Nanobody variants against the co-chaperonin GroES

The starting design was a 113-residue nanobody modelled against bacterial GroES, resting its CDR2, CDR3 and part of its framework on a patch of strands and loops rich in basic residues. Every structure here was computed, and each reported effect rests on a prediction of interface quality rather than a measurement.

Target sequence: MKVVPLGDKLVVKRLESAERTAGGILLPDAARDKPQQGRVLSVGDGRLLPDGTRAALEFNEGDRVVFSNYSGAEVTIDDEKLLILNSDDVLAIVR

Starting nanobody: EVQLVESGGGVVQPGGSLRLSCVASRIDVKNVIMAWYRQTPGNQRDWLATIERGGSTDYADSVKGRFTVSRDNAKNTVYLQMNSLRPEDTALYYCRDEEPDYWGQGTLVTVSS

Modelled complex:
Amino acid sequence: MKVVPLGDKLVVKRLESAERTAGGILLPDAARDKPQQGRVLSVGDGRLLPDGTRAALEFNEGDRVVFSNYSGAEVTIDDEKLLILNSDDVLAIVR
Amino acid sequence: EVQLVESGGGVVQPGGSLRLSCVASRIDVKNVIMAWYRQTPGNQRDWLATIERGGSTDYADSVKGRFTVSRDNAKNTVYLQMNSLRPEDTALYYCRDEEPDYWGQGTLVTVSS
């Protein structure tokens, strides 16, 4: 099953923070305050403009993005947790 | 210095299969995020697949169901199994370590009758 983001939305799979921690223990409060990272799985076509063209998003499949904690809407498809983000919630692309 | 060396490329007919290898040095593949990309002349590199530190995998739509990324931690090697190859899969294939950002030299795959 595929989630197709509309307009200026992205489909992102959240990266597990504990998988990236070597030798350390993250306190729950500290982890909750940090921005999150995710893998872009699908990119919306962009907002439809009055002249019939679309404002293309500047993201690609496979991009790793940093986004605000608690952003987006979570959805579970085929036991996989996905996050639908607005492009405005993305703080950075990690290149 | 991290080095990534791809191999396993070659010429194959449509519908065929190849397994690419990426041997890493100076890092342990289990501790990093490894990815596969491909590139055709005049175009940017396209993301194909990623294997995360914990073993979770993700794929681009164009290859999902046909390609499988995996790793062998004892051999410090990441693989890309490519099945049901199409002429459109002809490209130079790269492995990448995303943190820190290192790339291999690439291995050429040609799908042609």

Numbering runs sequentially along each chain, with no antibody scheme, and all mutations are in the binder. Binder E52 and E98 formed salt bridges with target R39, against which binder W47 and T50 packed. Binder D58, E99 and D61 paired with target K13, R64 and K2, respectively, and binder S56 hydrogen bonded to target K13.

I33F in CDR1 and E98L in CDR3 made predicted binding much weaker than in the starting design. The variant could not be placed reliably, so its contacts are unknown. Leucine cannot replace the salt bridge to target R39, a plausible cost, though the bulkier F33 may also have mattered.

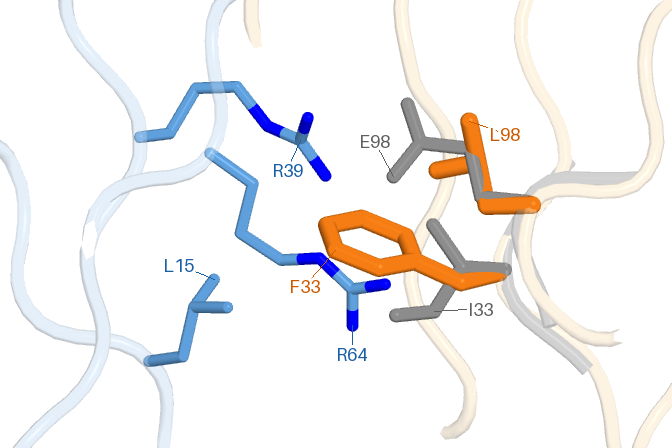
E98L and I33F laid onto the earlier pose near target L15, R39 and R64, with old side chains gray, new ones orange and target residues blue. Here and below, any dashes link polar atoms that lie close in one sampled model; the discussion ignores those that don't recur across predictions.

With E52W and R53Q in CDR2 and E99I in CDR3, the modelled interface deteriorated. The binder shifted, with W52 lying against target K13, R14, L15 and R39, I99 against target L15 and S17, and Q53 making little contact. The added packing apparently did not repay the salt bridges lost to target R39 and R64.

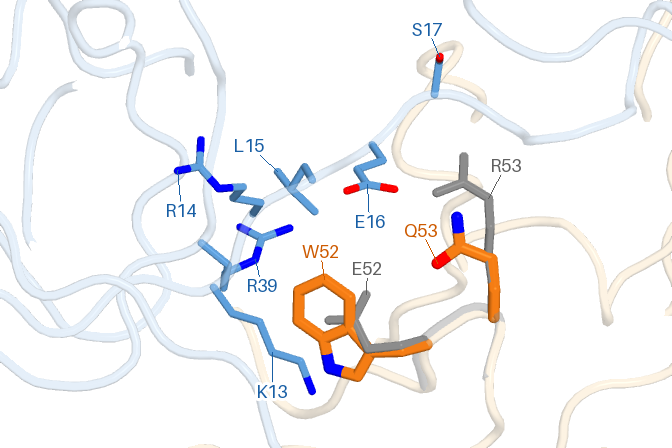
E52W and R53Q near target K13, L15 and R39, with the old binder laid onto the new pose.

The CDR2 combination E52R, R53S and D58A was predicted to be very harmful. No dependable pose emerged. It removed acidic partners of target R39 and K13, and an arginine at 52 might have been repelled by target R39.

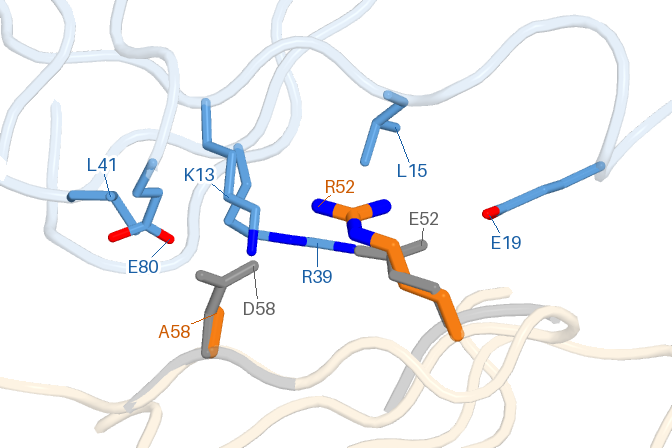
E52R and D58A laid onto the earlier pose near target K13, L15 and R39.

T57Y in CDR2, with R96K and E99D in CDR3, was predicted to bind far more weakly. The binder's position was uncertain. T57 and R96 had only grazed target K13 and R95, and every charge was preserved, so the old contacts offer no clear explanation.

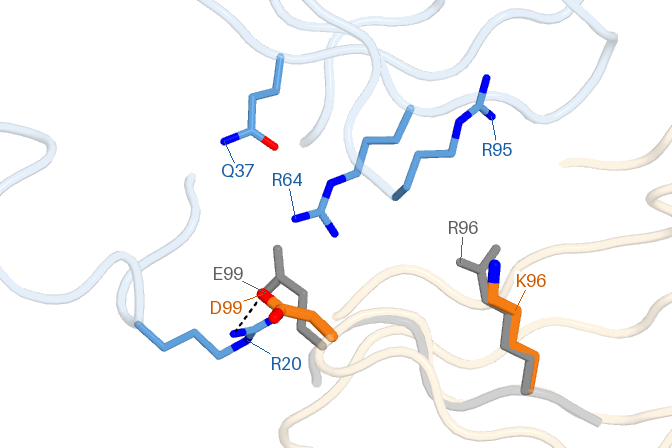
E99D and R96K near target R20, R64 and R95.

Predicted binding was also much weaker with E52L, E98D and E99D, which gave no trustworthy pose. Leucine removed an acid from target R39 while the CDR3 acids became shorter, and the effects cannot be separated.

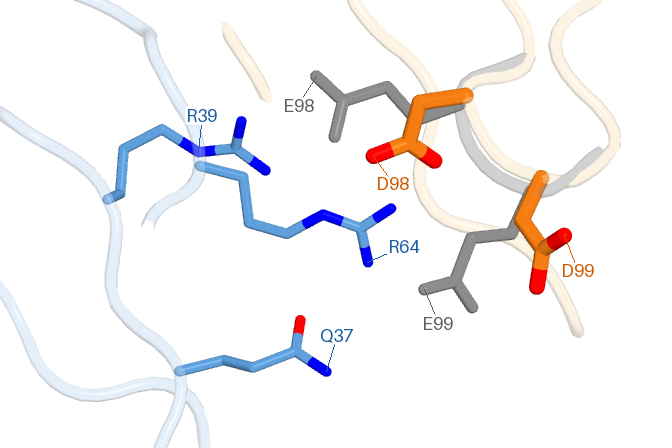
E99D and E98D laid onto the earlier pose near target R39 and R64.

T50I in CDR2 and D101L in CDR3 made the modelled interface deteriorate sharply, leaving the pose unresolved. T50 had packed on target R39, while D101 had scarcely reached target R95. A wholly nonpolar side chain may sit poorly beside the charged tip of target R39.

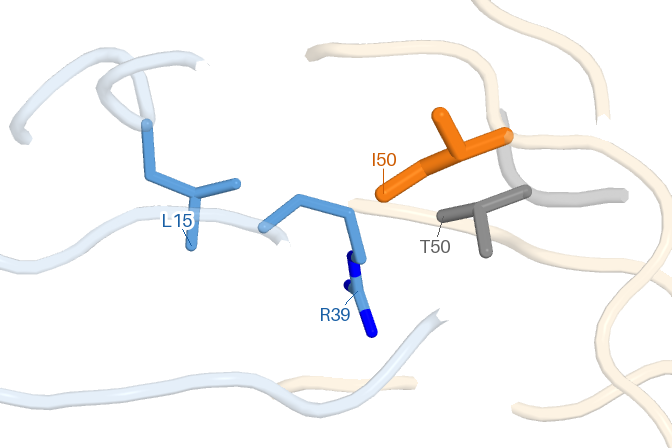
T50I near target L15 and R39.

T50Q, E98Y and D101G together were predicted to be very harmful. Again no credible complex formed. Tyrosine removed the acid facing target R39, and glycine may have loosened CDR3.

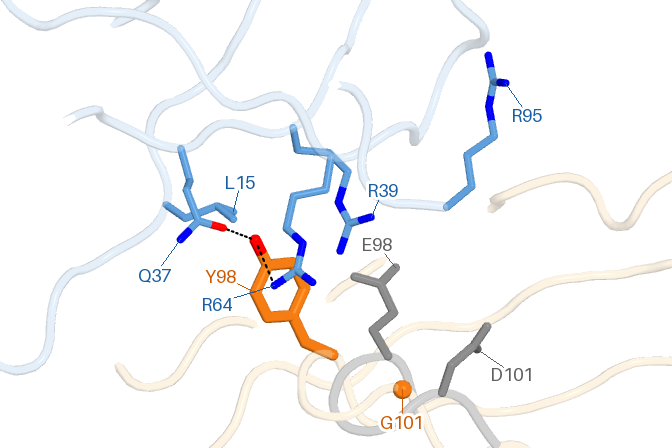
E98Y and D101G near target R39, R64 and R95.

A variant carrying I33F, D58I and E99D was predicted to bind more weakly. F33 gained packing on target L15 and R64, and D99 still paired with target R64. I58 packed on target K13 and R39, but the salt bridge to K13 vanished, as did binder S56's hydrogen bond to it. Leaving that lysine without these polar partners probably outweighed the gains.

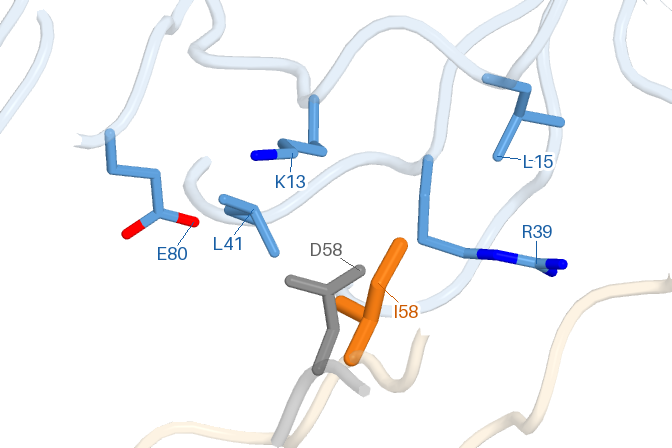
D58I near target K13, R39 and L41.

T57I, E98M and E99H weakened predicted binding. The pose was too uncertain to read, but the variant lacked the CDR3 acids that had held target R39 and R64. The starting design remained the best design so far.

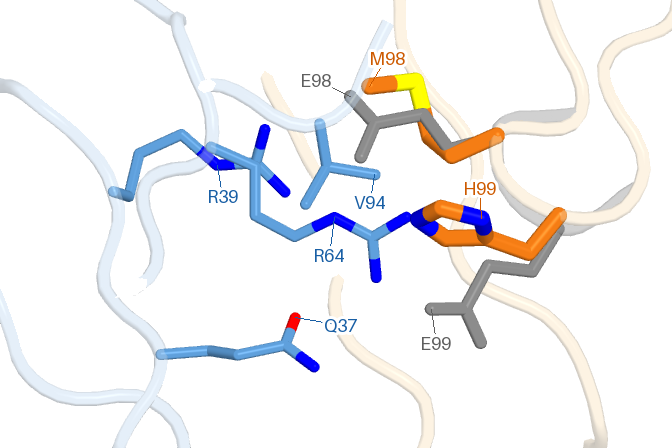
E98M and E99H laid onto the earlier pose near target R39 and R64.

With E52Q and G54S in CDR2, predicted binding was stronger. The binder shifted, and Q52 traded the salt bridge with target R39 for hydrogen bonds to the backbone of target R14 and E16. Where glycine had made no lasting contact, S54 hydrogen bonded to target E16, as did the backbone of binder R53. Binder T50 now hydrogen bonded to target R39. An amide and a hydroxyl can each donate and accept hydrogen bonds, which seems to suit this exposed edge. The pair was carried forward in the best design so far.

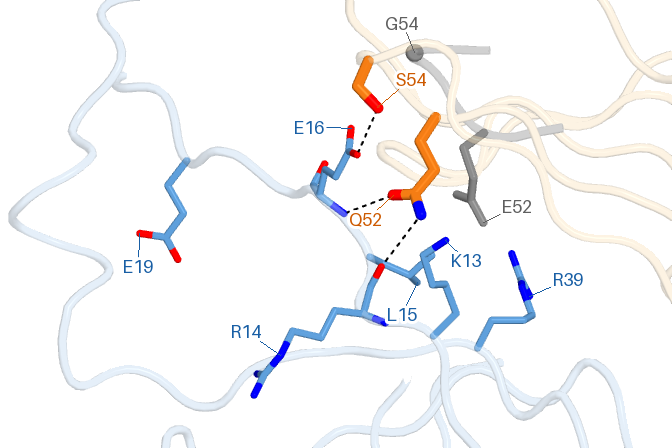
E52Q and G54S near target R14, L15, E16 and R39.

Q52E, S54R and E98D were predicted to be very harmful to that design. E52 regained target R39 and R54 formed a salt bridge with target E16, but the CDR2 backbone hydrogen bonds of these positions disappeared. D98 paired only with target R39, whereas E98 had by now also engaged target R64. The new charge pairs apparently could not replace the lost network.

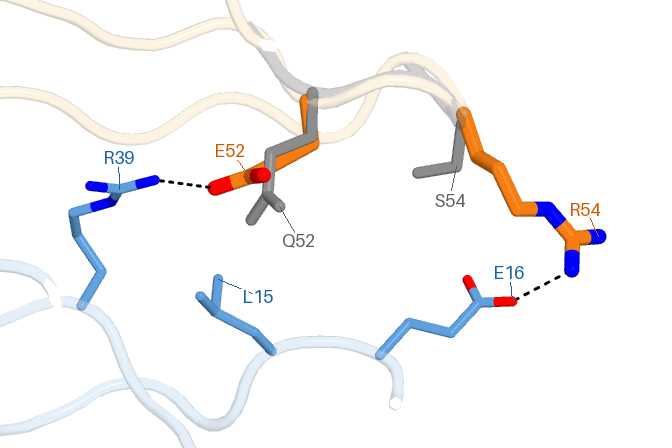
Q52E and S54R near target L15, E16 and R39, with the old binder laid onto the new pose.

The modelled interface deteriorated badly with Q52V, R53N and E99H. No reliable pose was found. Valine's side chain cannot hydrogen bond to the backbone of target R14 and E16, a likely contributor, and R53's packing on target A18 may also have been missed.

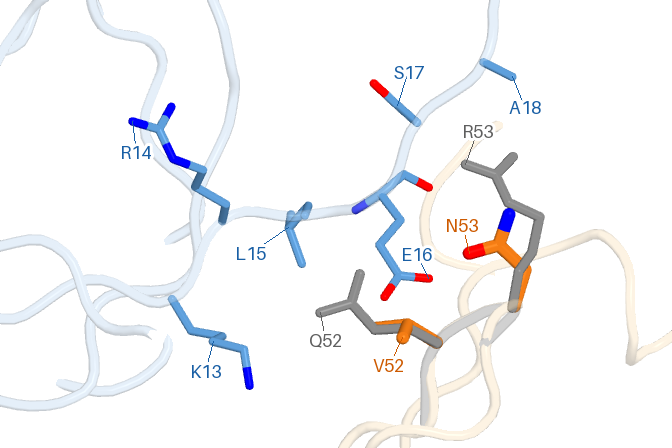
Q52V and R53N laid onto the earlier pose near target R14, E16 and A18.

T50G with E98N was predicted to bind much more weakly. Glycine lost the hydrogen bond to target R39. N98 hydrogen bonded to that arginine and kept its backbone bond to target R64, but could form a salt bridge with neither. Since other contacts held, the result points to these arginines needing acidic or polar support.

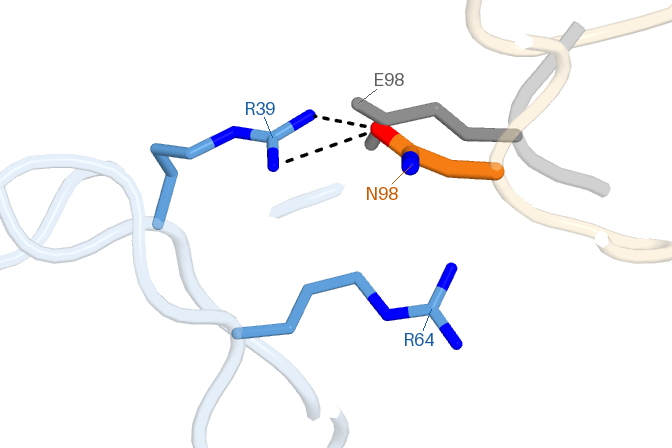
E98N near target R39 and R64.

Predicted binding became far weaker with T50R and S54D, and the binder had no settled position. In the earlier pose, R50 would face target R39 and D54 would face target E16, so repulsion between like charges is a reasonable inference.

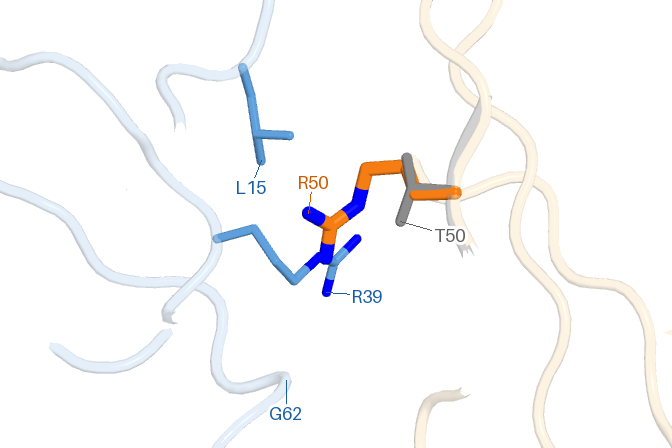
T50R laid onto the earlier pose near target L15 and R39.

T50D, G55D and E98D improved the modelled interface. D50 turned a hydrogen bond with target R39 into a salt bridge. D98 retained the salt bridges to target R39 and R64 and the backbone bond to R64, so the shorter acid could serve in this setting. D55, like the glycine before it, made no consistent contact. D50 is the most visible gain, though it was not tested alone. All three mutations entered the best design so far.

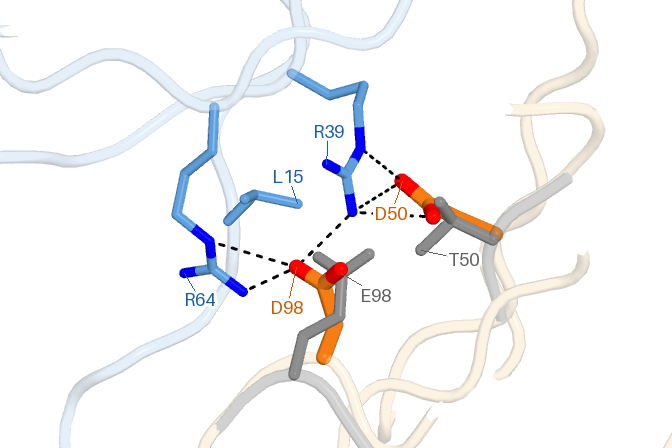
E98D and T50D near target L15, R39 and R64.

D50Q with E99D was predicted to be harmless but no improvement, and was not kept. Q50 replaced the salt bridge to target R39 with a hydrogen bond and packing, while D99 only brushed target R64, with which E99 had paired. A neutral polar residue therefore seems adequate at 50, at least with binder D98 present.

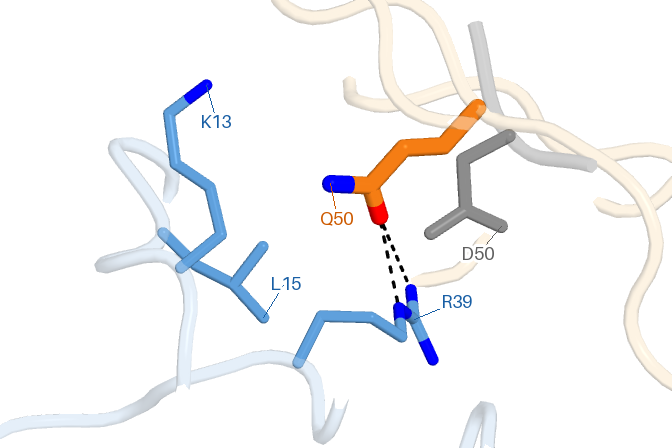
D50Q near target K13, L15 and R39.

V32I in CDR1, with E99D and P100G in CDR3, was predicted to bind more tightly. I32 lightly touched target R20 and I25, and G100 grazed target R20, where neither predecessor had held a contact. D99 kept the salt bridge to target R64, and the unchanged binder D97 gained one with target R20, although binder R53 lost a bond to the backbone of target E16. Replacing the rigid proline may have let CDR3 reach target R20. This became the best design so far.

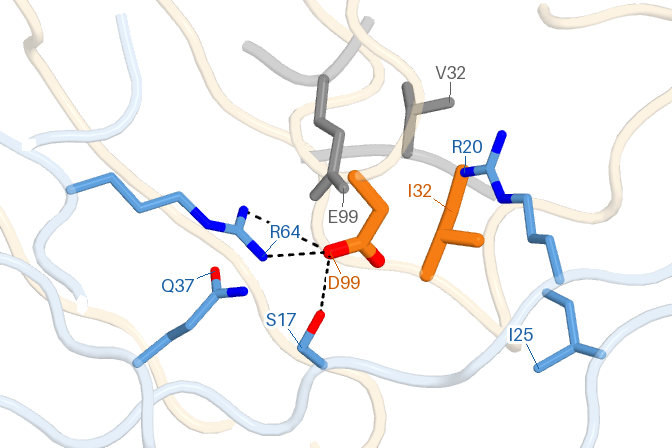
E99D and V32I near target R20, I25 and R64.

D58N and D98M made predicted binding much weaker. N58 still packed on target K13 and L41 but lost the salt bridge to K13. M98 kept the backbone bond to target R64 and packed against it, giving up the salt bridges to target R39 and R64. Binder D97 and D99 lost theirs too, suggesting that the CDR3 acids work as a unit.

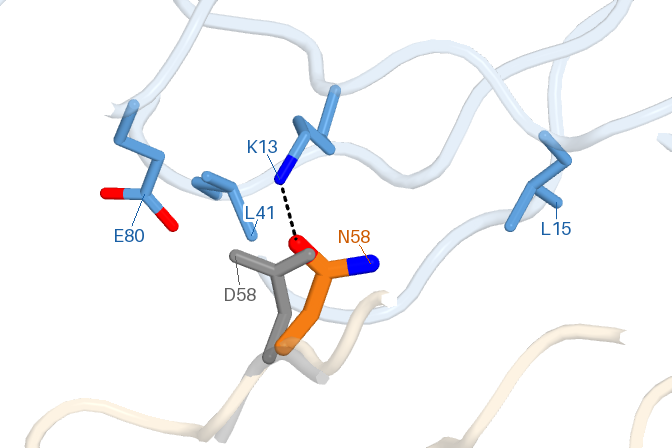
D58N near target K13, L41 and E80.

With I33Y and D97N, the modelled interface deteriorated. Y33 preserved the packing on target L15 and added a hydrogen bond to target R39, but N97 let go of target R20, and binder D98 lost its salt bridge to target R64. The lost charge pairs probably outweighed the new bond.

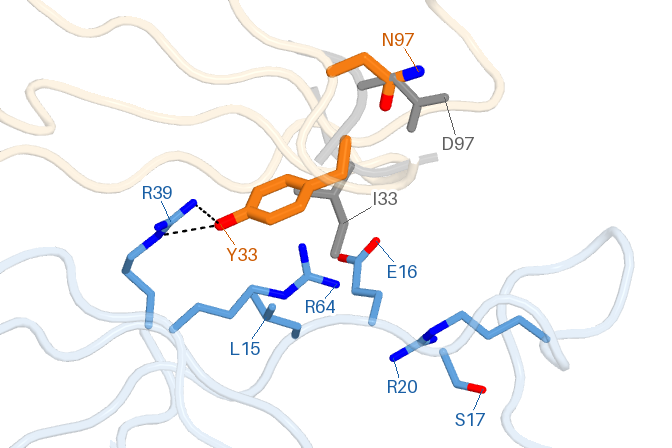
I33Y and D97N near target L15, R20, R39 and R64.

The best design overall carried V32I, T50D, E52Q, G54S, G55D, E98D, E99D and P100G. Its predicted binding was much stronger than that of the starting design, and its interface was modelled with confidence.

Final nanobody: EVQLVESGGGVVQPGGSLRLSCVASRIDVKNIIMAWYRQTPGNQRDWLADIQRSDSTDYADSVKGRFTVSRDNAKNTVYLQMNSLRPEDTALYYCRDDDGDYWGQGTLVTVSS

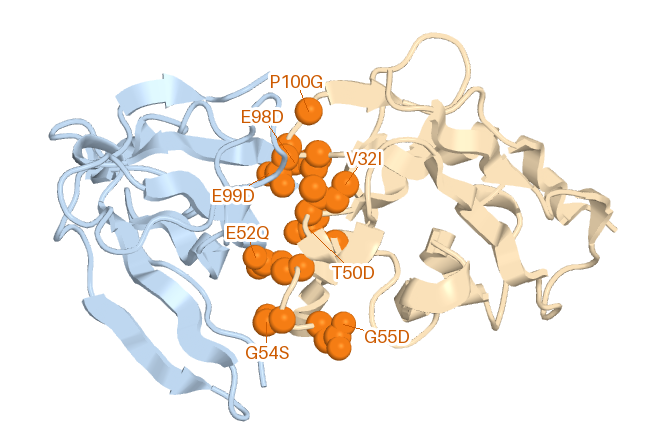
The final complex, with the target pale blue, the binder pale orange and side chains that differ from the start as orange spheres.

For this target, the predictions favor acids at binder 97, 98 and 99 facing target R20, R39 and R64, an aspartate at 58 for target K13, and an acid or polar residue at 50 for target R39. Along target R14 to E16 they favor neutral hydrogen bonding, supplied by binder Q52 and S54. Packing came from binder W47 on target R39, L41, E61 and G62, and from binder I33 on target L15. Although mutations always came in groups, the predictions argue against removing the acid at 58 or 98, placing arginine opposite target R39, charging position 54, or trading polar contacts for hydrophobic bulk.